# Substitutions in a minibinder against a threonyl-tRNA synthetase editing domain

The target was a threonyl-tRNA synthetase editing domain-containing protein from the TACK group.

Target sequence: MRILLIHAEKFWWKVTKPVRIPIRDEITSENSEGEFENVLVAFTCVEADDEENFEEKCMKAVESIIEVSSRIGVKSVIIYPYAHLSNKLGGLETTIKILRIITTILSEKGLKVKQSPFGYYKEFILHCKGHPLSESLRVI

Starting binder: QARPNREPMEVRGSDDPESDSEFWRAMAELVARAIGEPDVTVEEVAPGVFRIESENYEYELRAAR

Predicted structure:
């Protein structure tokens, strides 16, 4: 699993069209577009190797996100599915499951969490902050 | 090794196959900053295809296909 963690002053997305795959998240008026300020964006790529110990992988992802959230002082997190971080992508069902588990655990731990829908192309605007902790990469 | 201070940056565009090289270059730069290794390199190896390399990381960032 690869996670690009970005501390954003502003982040906006809008779904443009579905990816041609058999399984996608449901689109609603609430998740087709989003706008956020002072947020931690987790660009998340689930990999094939994540399926075999997915519970441990999910916990390591949660711990990594919480670590960065605590260091930058931000409690709002966006889980953004982003398949471009790896050439060894996980299956569609495994990806949906892992992203949902990570989102659920982060919410249970008191973070304000929003997941961008899986299986769609999106337009986005990201205003990345410039402090030393504004960008990090986790390989889990 | 402390990471240097960086300029704030904006990334805007779409992640679909039709996005231009400017979007993919900006995403590649964010990945390079996130790796944070002093030897990290970013090279456009083909139009809209960016190779990111360090001692510990190697990836090509591109529009799908």
């Amino acid at each position: 699993m690869r996670i690009l963690l970005i501390h954003a002053e502003k982040f906006w997305w809008k779904v443009t069209k579905p990816v041609r795959i058999p399984i996608r998240d449901e689109i609603t008026s609430e998740n087709s577009e989003g706008e956020f300020e002072n947020v931690l964006v987790a660009f998340t790529c689930v990999e094939a190797d994540d399926e075999e110990n997915f519970e441990e992988k999910c916990m390591k992802a949660v711990e990594s996100i919480i670590e960065v959230s605590s260091r930058i002082g931000v409690k709002s997190v966006i889980i953004y599915p982003y398949a471009h971080l790896s050439n060894k992508l996980g299956g569609l069902e495994t990806t949906i499951k892992i992203l949902r588990i990570i989102t659920t655990i982060l919410s249970e731990k008191g973070l304000k969490v929003k997941q961008s829908p899986f299986g769609y192309y999106k337009e986005f605007i990201l205003h990345c902050k410039g402090h030393p902790l504004s960008e990090s990469l986790r390989v889990i | 090794q402390a990471r240097p201070n960086r300029e704030p940056m904006e990334v805007r565009g779409s992640d679909d196959p039709e996005s231009d090289s400017e979007f993919w270059r900006a995403m590649a730069e964010l990945v390079a900053r996130a790796i944070g290794e002093p030897d990290v390199t970013v090279e456009e190896v083909a139009p809209g295809v960016f190779r990111i390399e360090s001692e510990n990381y190697e990836y090509e960032l591109r529009a799908a296909r």

All structures and binding outcomes here came from computation, and none was measured.

## The binder's first strand, flanking loops and helix

The R12L/D16M mutant's predicted affinity for the target decreased relative to the starting design, which remained the baseline. On the binder's first strand, Leu12 lay against target Ile125, as arginine had. In the following loop, Met16 kept the aspartate's contact with target Tyr121 and also reached target Lys17. Removing a negative charge near that lysine may have cost something, but the contacts gave no clear explanation.

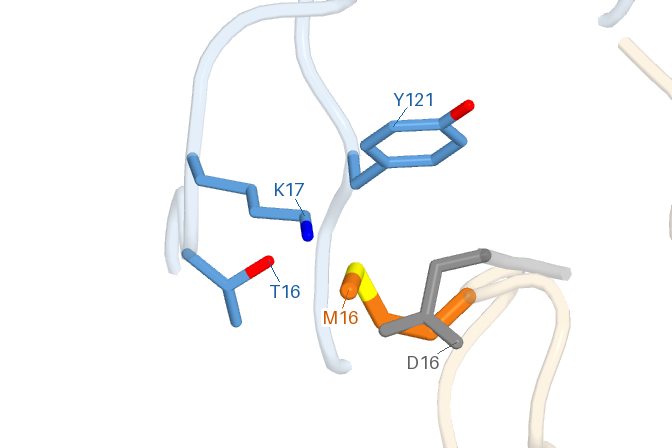
D16M with target Thr16, Lys17 and Tyr121; close-ups show the old side chain in gray, the new one in orange and target residues in blue. These views use one predicted model apiece and draw its polar contacts as dashes; the description keeps to bonds found in a majority of the models.

With P8R/D15W/Y59S applied, binding was predicted to weaken. Binder Arg8 gained a salt bridge to target Glu9. Trp15 spread over target Tyr82, His84, Lys122 and Phe124, but lost some of the loop aspartate's hydrogen bonds. On the fourth strand, Ser59 gave up the tyrosine's packing against target His84, Leu85 and Ser86. The losses at either position could have outweighed the added contacts.

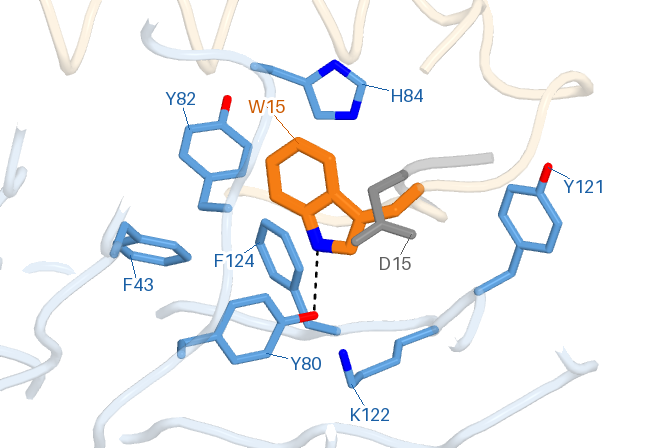
D15W with target Phe43, Tyr80, Tyr82, His84, Tyr121, Lys122 and Phe124.

Introducing R6M/L30I into the binder decreased its predicted affinity. Loop residue Arg6 had formed a salt bridge with target Glu135 and a backbone hydrogen bond with target Gly130, and methionine kept neither. In the helix, Ile30 retained the leucine's contacts with target Ile6 and Cys128 and added target Leu4. The loosened loop was one plausible cause, and isoleucine's lower helix propensity another.

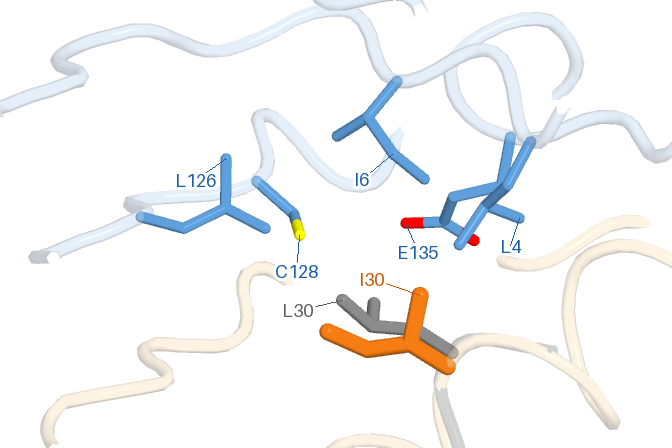
L30I with target Leu4, Ile6, Leu126, Cys128 and Glu135.

R12Q/S14A/D15N was tried, and modelled binding dropped sharply. The mutant could not be placed reliably, so its contacts were unknown. In the baseline, binder Arg12 had rested on target Ile125, Ser14 had hydrogen-bonded to the backbone of target Lys122, and Asp15 had bonded to target Tyr80, His84 and Lys122. Removing a hydroxyl and a neighbouring charge together may have undone that polar network.

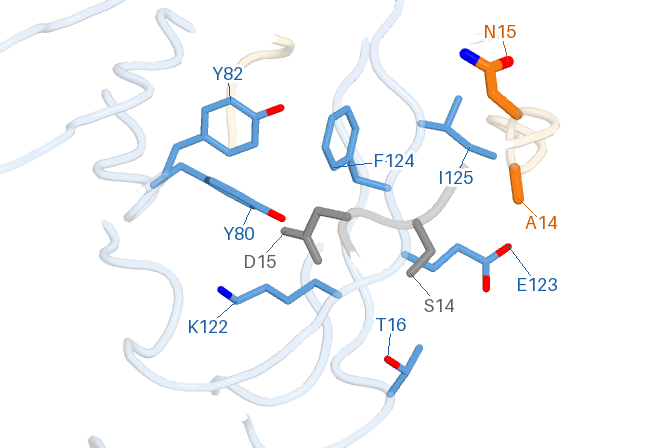
D15N and S14A laid onto the earlier design's pose, near target Tyr80, Tyr82, Lys122, Glu123 and Phe124.

The computed binding call for E10Q/L30Y was a loss. On the first strand, Gln10 still touched target His127, but lacked the glutamate's hydrogen bond to it and its contact with target Ile125. Binder Tyr30 added target Leu126 to the leucine's partners, while binder Val11 came away from target Phe124. The larger ring may have fitted poorly between helix and sheet, though its effect was not isolated.

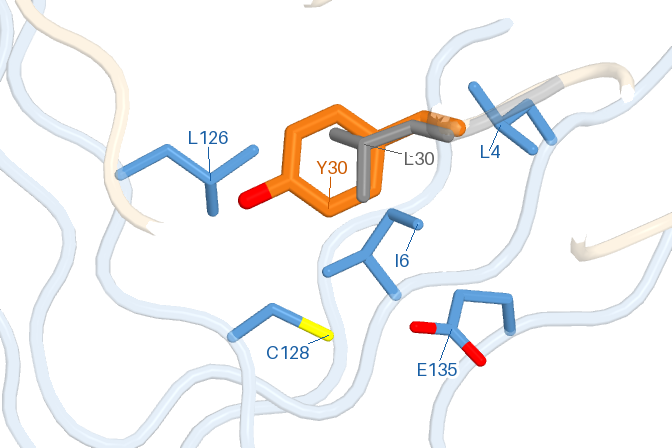
L30Y with target Leu4, Ile6, Leu126, Cys128 and Glu135.

## The binder's fourth strand and the target's His84 loop

For F23Y/L61W/R62Q, binding was expected to hold, and the baseline was kept. In the helix, Tyr23 stayed on target Phe124 and added a hydrogen bond to target Tyr82. Binder Trp61 covered target Tyr82 and Leu85 as well as the leucine's partner, His84, whereas Gln62 lost the backbone hydrogen bond that Arg62 had made to that histidine. These changes may have cancelled, or each may have mattered little.

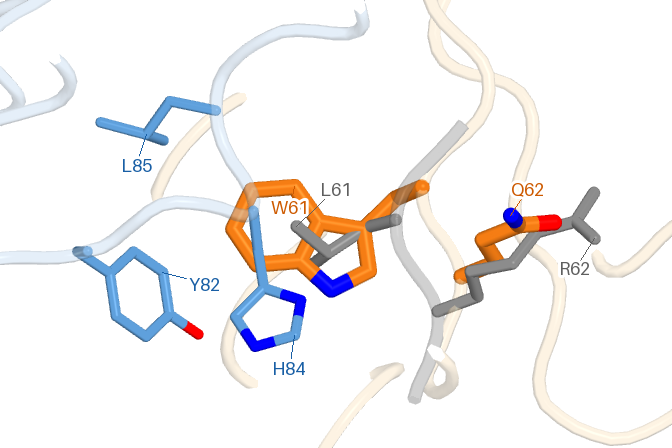
L61W and R62Q with target Tyr82, His84 and Leu85.

The E10V/Y59F mutant's predicted affinity increased, and it became the baseline. Binder Val10 lay against target His127 without the glutamate's hydrogen bond. Tyr59 had hydrogen-bonded to the target backbone from His84 to Ser86, while Phe59, lacking the hydroxyl, settled against target Arg2 and Leu137. Nearby, binder Tyr57 reached target Val139 and Leu61 reached target Leu85. Valine's preference for strands and a more hydrophobic fit around position 59 were both reasonable explanations, and this mutant could not separate them.

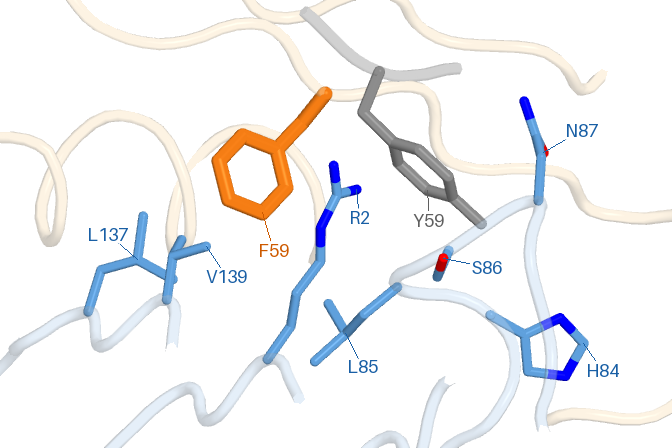
Y59F with target Arg2, His84, Leu85, Ser86, Asn87, Leu137 and Val139.

## The binder's N-terminal loop

With N5R/R6G/R65Q applied, binding was predicted to persist unchanged, so none of these was retained. Binder Gly6 exchanged the arginine's salt bridge to target Glu135 for a backbone hydrogen bond with target Gly130, to which binder Glu7 also bonded. Arg5 only grazed that region, where Asn5 had made no lasting contact. At the binder's C-terminus, neither Arg65 nor Gln65 engaged the target steadily.

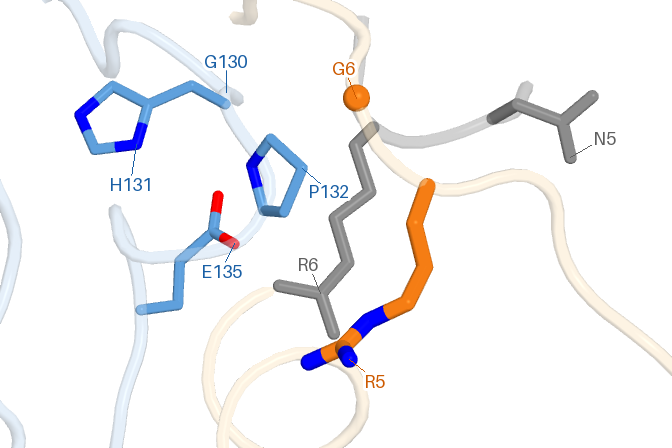
R6G and N5R with target Gly130, His131, Pro132 and Glu135.

Introducing just R6G/R65Q left predicted affinity unchanged too, and the baseline stood. Binder Gly6 again bonded to the backbone of target Gly130, and this time binder Arg3 took over the salt bridge with target Glu135. The Arg6 side chain therefore seemed dispensable when glycine replaced it, and comparison with the previous mutant suggested that N5R had contributed little in this background.

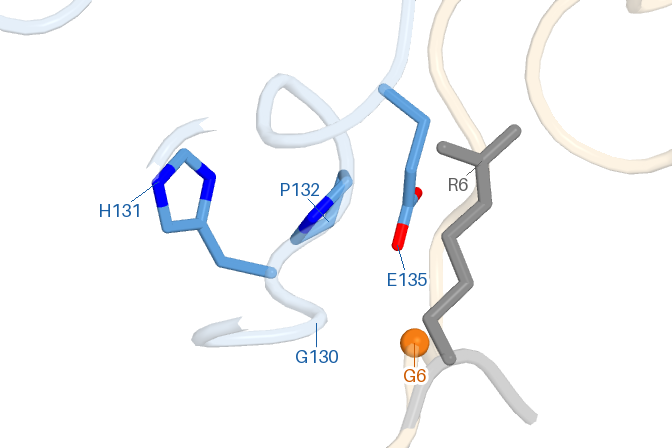
R6G with target Gly130, His131, Pro132 and Glu135.

## The target's sheet and its bordering loops

R12L/F23W/L61V was tried, and modelled binding rose, so all three substitutions entered the baseline. Binder Leu12 took the arginine's place on target Ile125, a sensible hydrophobic pairing, although R12L had also been part of a losing mutant. Trp23 left the phenylalanine's partner, target Phe124, and only brushed target Glu123. Val61 lost the leucine's packing with target Leu85. Elsewhere, binder Arg3 engaged target Pro132 and Glu135, and Asp15 leaned on target His84. Contacts at the substituted positions did not explain the gain.

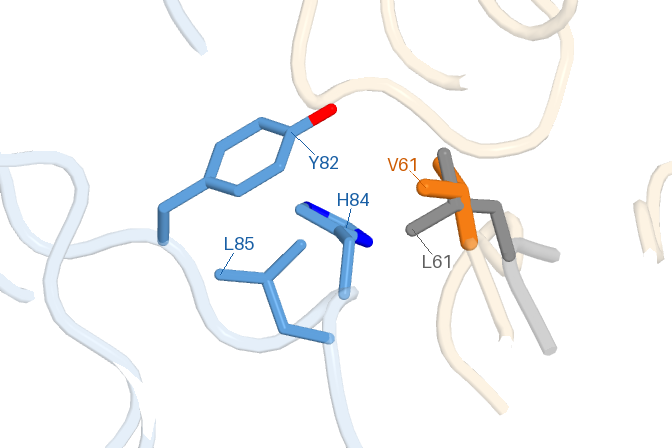
L61V with target Tyr82, His84 and Leu85.

The computed call for V10N/P17W/L30I was a large loss, with no dependable binding geometry. In the baseline, binder Val10 had sat on target His127, Pro17 on target Tyr121, and Leu30 on target Ile6 and Cys128. Asparagine favors strands less than valine does, and replacing proline frees a loop, so several parts of the interface may have loosened together. L30I had again appeared in a losing mutant, but never alone.

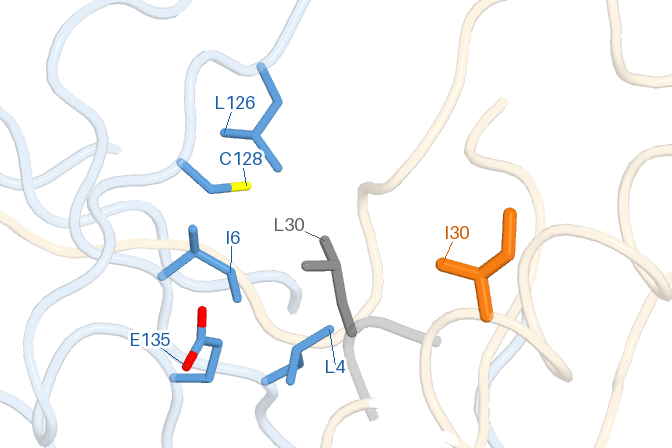
L30I laid onto the earlier design's pose, with target Leu4, Ile6, Leu126, Cys128 and Glu135.

For N5F/R62N, binding was expected to fall. Binder Phe5 kept the asparagine's contact with target Pro132 and added target His131, but nearby Arg3 lost its polar bonds to target Pro132 and Glu135. On the fourth strand, Asn62 preserved the backbone bonding to target His84 without the arginine's packing against that residue and target Asn87. Either the shorter side chain or the disturbed N-terminal loop could have been responsible.

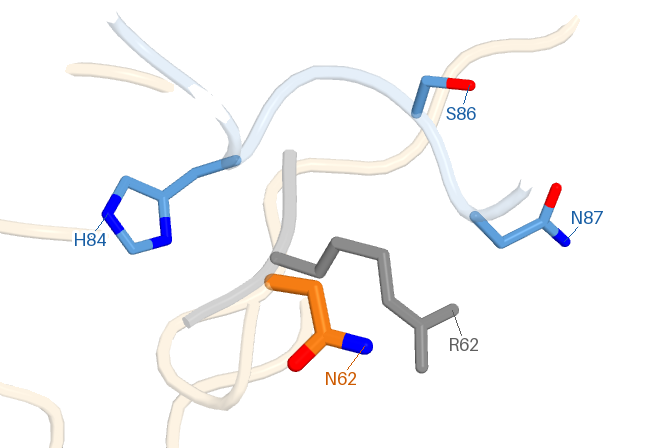
R62N with target His84, Ser86 and Asn87.

The N5R/R6G/V61L mutant's predicted affinity increased, making it the baseline. Binder Arg5 sat more loosely on target Pro132 than asparagine had, and Gly6 maintained the backbone bond with target Gly130. The restored Leu61, like valine, only skimmed target Tyr82, His84 and Leu85. New packing arose elsewhere, with binder Ile35 meeting target Leu137 and Tyr57 meeting target Leu137 and Val139. Since N5R and R6G had appeared neutral earlier, the gain may have depended on Leu61 or on the changed background.

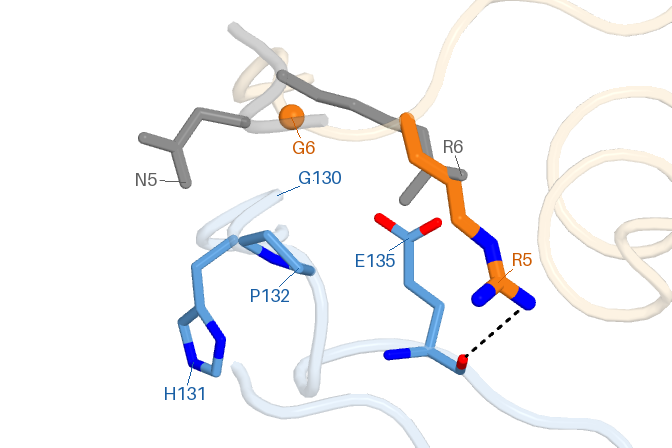
R6G and N5R beside target Gly130, His131, Pro132 and Glu135.

With V10I/D15W/E58Q applied, binding was predicted to weaken greatly, and no trustworthy pose emerged. Binder Val10 had touched target His127, and Glu58 had only just reached target Asn87. Asp15 had been much more involved, hydrogen-bonding to target His84, resting on target Tyr121 and holding target Lys122 through both backbone and charge. A bulky, neutral ring there was the likeliest culprit, though the other substitutions could not be cleared.

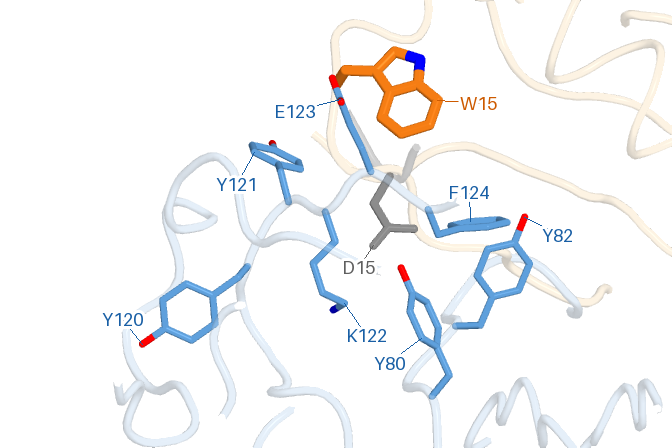
D15W laid onto the earlier design's pose, near target Tyr80, Tyr82, Tyr121, Lys122 and Phe124.

## The binder's C-terminal segment

Introducing A63S/A64H left predicted affinity about the same, and the pair was not carried forward. At the end of the fourth strand, Ser63 was as marginal to target His84 as alanine had been. Binder Ala64 had also only grazed that histidine, whereas His64 reached target Leu89. Binder Gly6 meanwhile lost its bond to target Gly130. Extra contact at this rim apparently offered little net benefit.

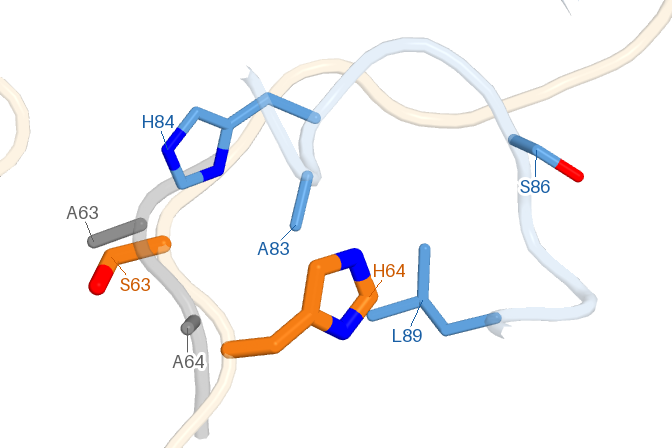
A64H and A63S with target Ala83, His84, Ser86 and Leu89.

I35R/E60P/A64G was tried, and modelled binding dropped steeply. In the helix, Arg35 largely gave up the isoleucine's hydrophobic contact with target Leu137. Pro60 lost the glutamate's backbone hydrogen bond to target Asn87, and binder Arg62 lost its own to target His84. Gly64 shed the alanine's faint contact with that histidine. Proline lacks an amide hydrogen and may have distorted the fourth strand, while a charge beside the target leucine could have added to the damage.

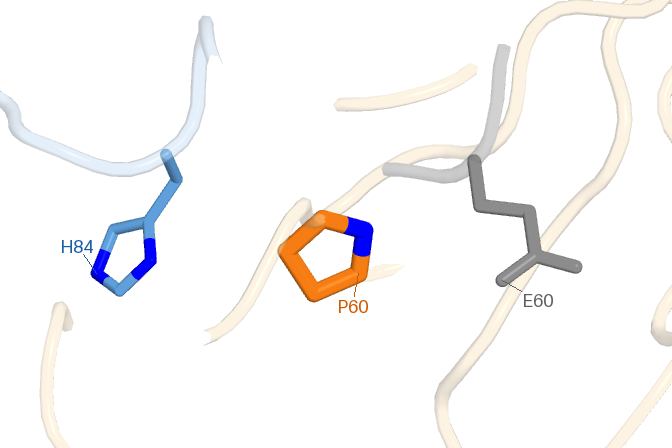
E60P beside target His84, with the old binder laid onto the new pose.

## Along the paired strands

The computed call for L12A/R33E was a heavy loss. Binder Ala12 scarcely reached target Ile125, which leucine had covered. In the helix, Arg33 had formed a salt bridge with target Glu135, and Glu33 put a negative charge beside it instead. Binder Met9 also lost its packing with target Cys128, and Ser14 its bond to target Lys122. Charge repulsion and thinner packing across the strands were both plausible contributors.

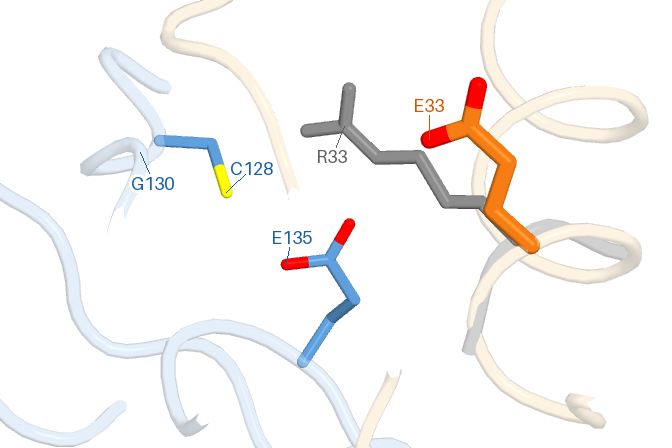
R33E with target Cys128, Gly130 and Glu135.

For P8V/E18I/R62K, binding was expected to fall a long way. Just before the first strand, Val8 traded the proline's packing against target Lys129 for a backbone bond with target Cys128. Ile18 lost the loop glutamate's slight contact with target Lys17, while Lys62 kept the backbone bond to target His84. Binder Met9, Ser14 and Trp23 also lost contacts. Reduced loop rigidity may have mattered, but the contacts did not readily explain so large a drop.

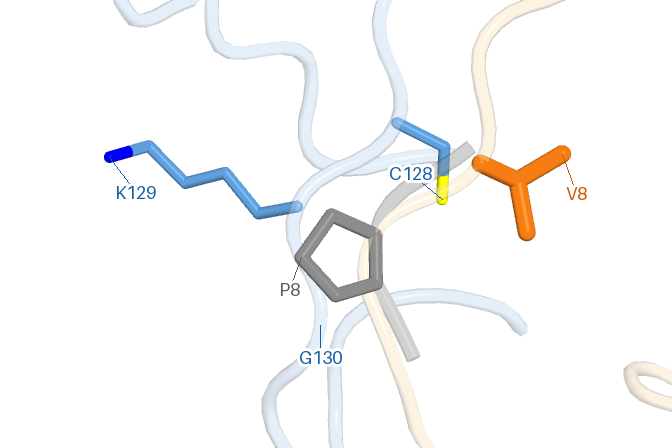
P8V with target Cys128, Lys129 and Gly130.

The E7M/L12F/D15S mutant's predicted affinity decreased. Binder Met7 preserved the backbone bond to target Gly130, and Phe12 remained on target Ile125. Ser15 still held the backbone of target Lys122, but lacked the aspartate's salt bridge to it, hydrogen bond to target His84 and packing against target Tyr121. That pointed to the missing carboxylate, without isolating it.

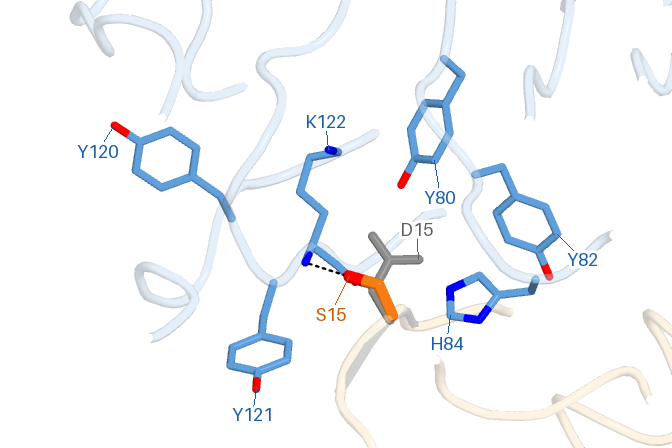
D15S with target Tyr80, Tyr82, His84, Tyr120, Tyr121 and Lys122.

## The whole interface

The best design carried N5R/R6G/E10V/R12L/F23W/Y59F, with position 61 back at leucine, and its predicted binding was far better than that of the start.

Final binder: QARPRGEPMVVLGSDDPESDSEWWRAMAELVARAIGEPDVTVEEVAPGVFRIESENYEFELRAAR

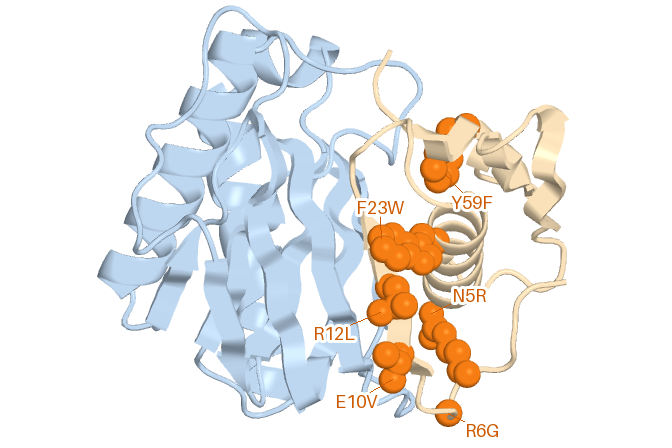
The final complex, with the target in pale blue, the binder in pale orange and side chains that differ from the start as orange spheres.

The predictions favored a binder that extended the target's sheet, with the backbones of binder Met9, Val11 and Gly13 pairing with target Cys128, Leu126 and Phe124. Along that strand, they favored medium-sized hydrophobic side chains, with Val10 on target His127 and Leu12 on target Ile125. Beyond these, binder Ser14 and Asp15 supplied polar bonds to target Lys122, and Asp16 and Pro17 rested on target Tyr121. Every mutant that replaced Asp15 fared worse, although each carried other substitutions.

On the binder's helix, the favored arrangement placed Met27 against target aromatics, Leu30 against target Ile6 and Cys128, Ile35 against target Leu137, and a positive Arg33 beside target Glu135. The fourth strand contributed aromatic packing through Tyr57 and Phe59, along with backbone bonds from positions 60 and 62 to target Asn87 and His84. Binder positions 61 and 63 to 65 appeared more tolerant.

With the caveat that substitutions always came in groups, the predictions argued against a negative charge at binder position 33, proline in the fourth strand, a charge at 35, very small residues at 12 or 59, and replacing Leu30, Pro8 or Pro17. Larger side chains that simply touched more of the target did not reliably improve predicted binding.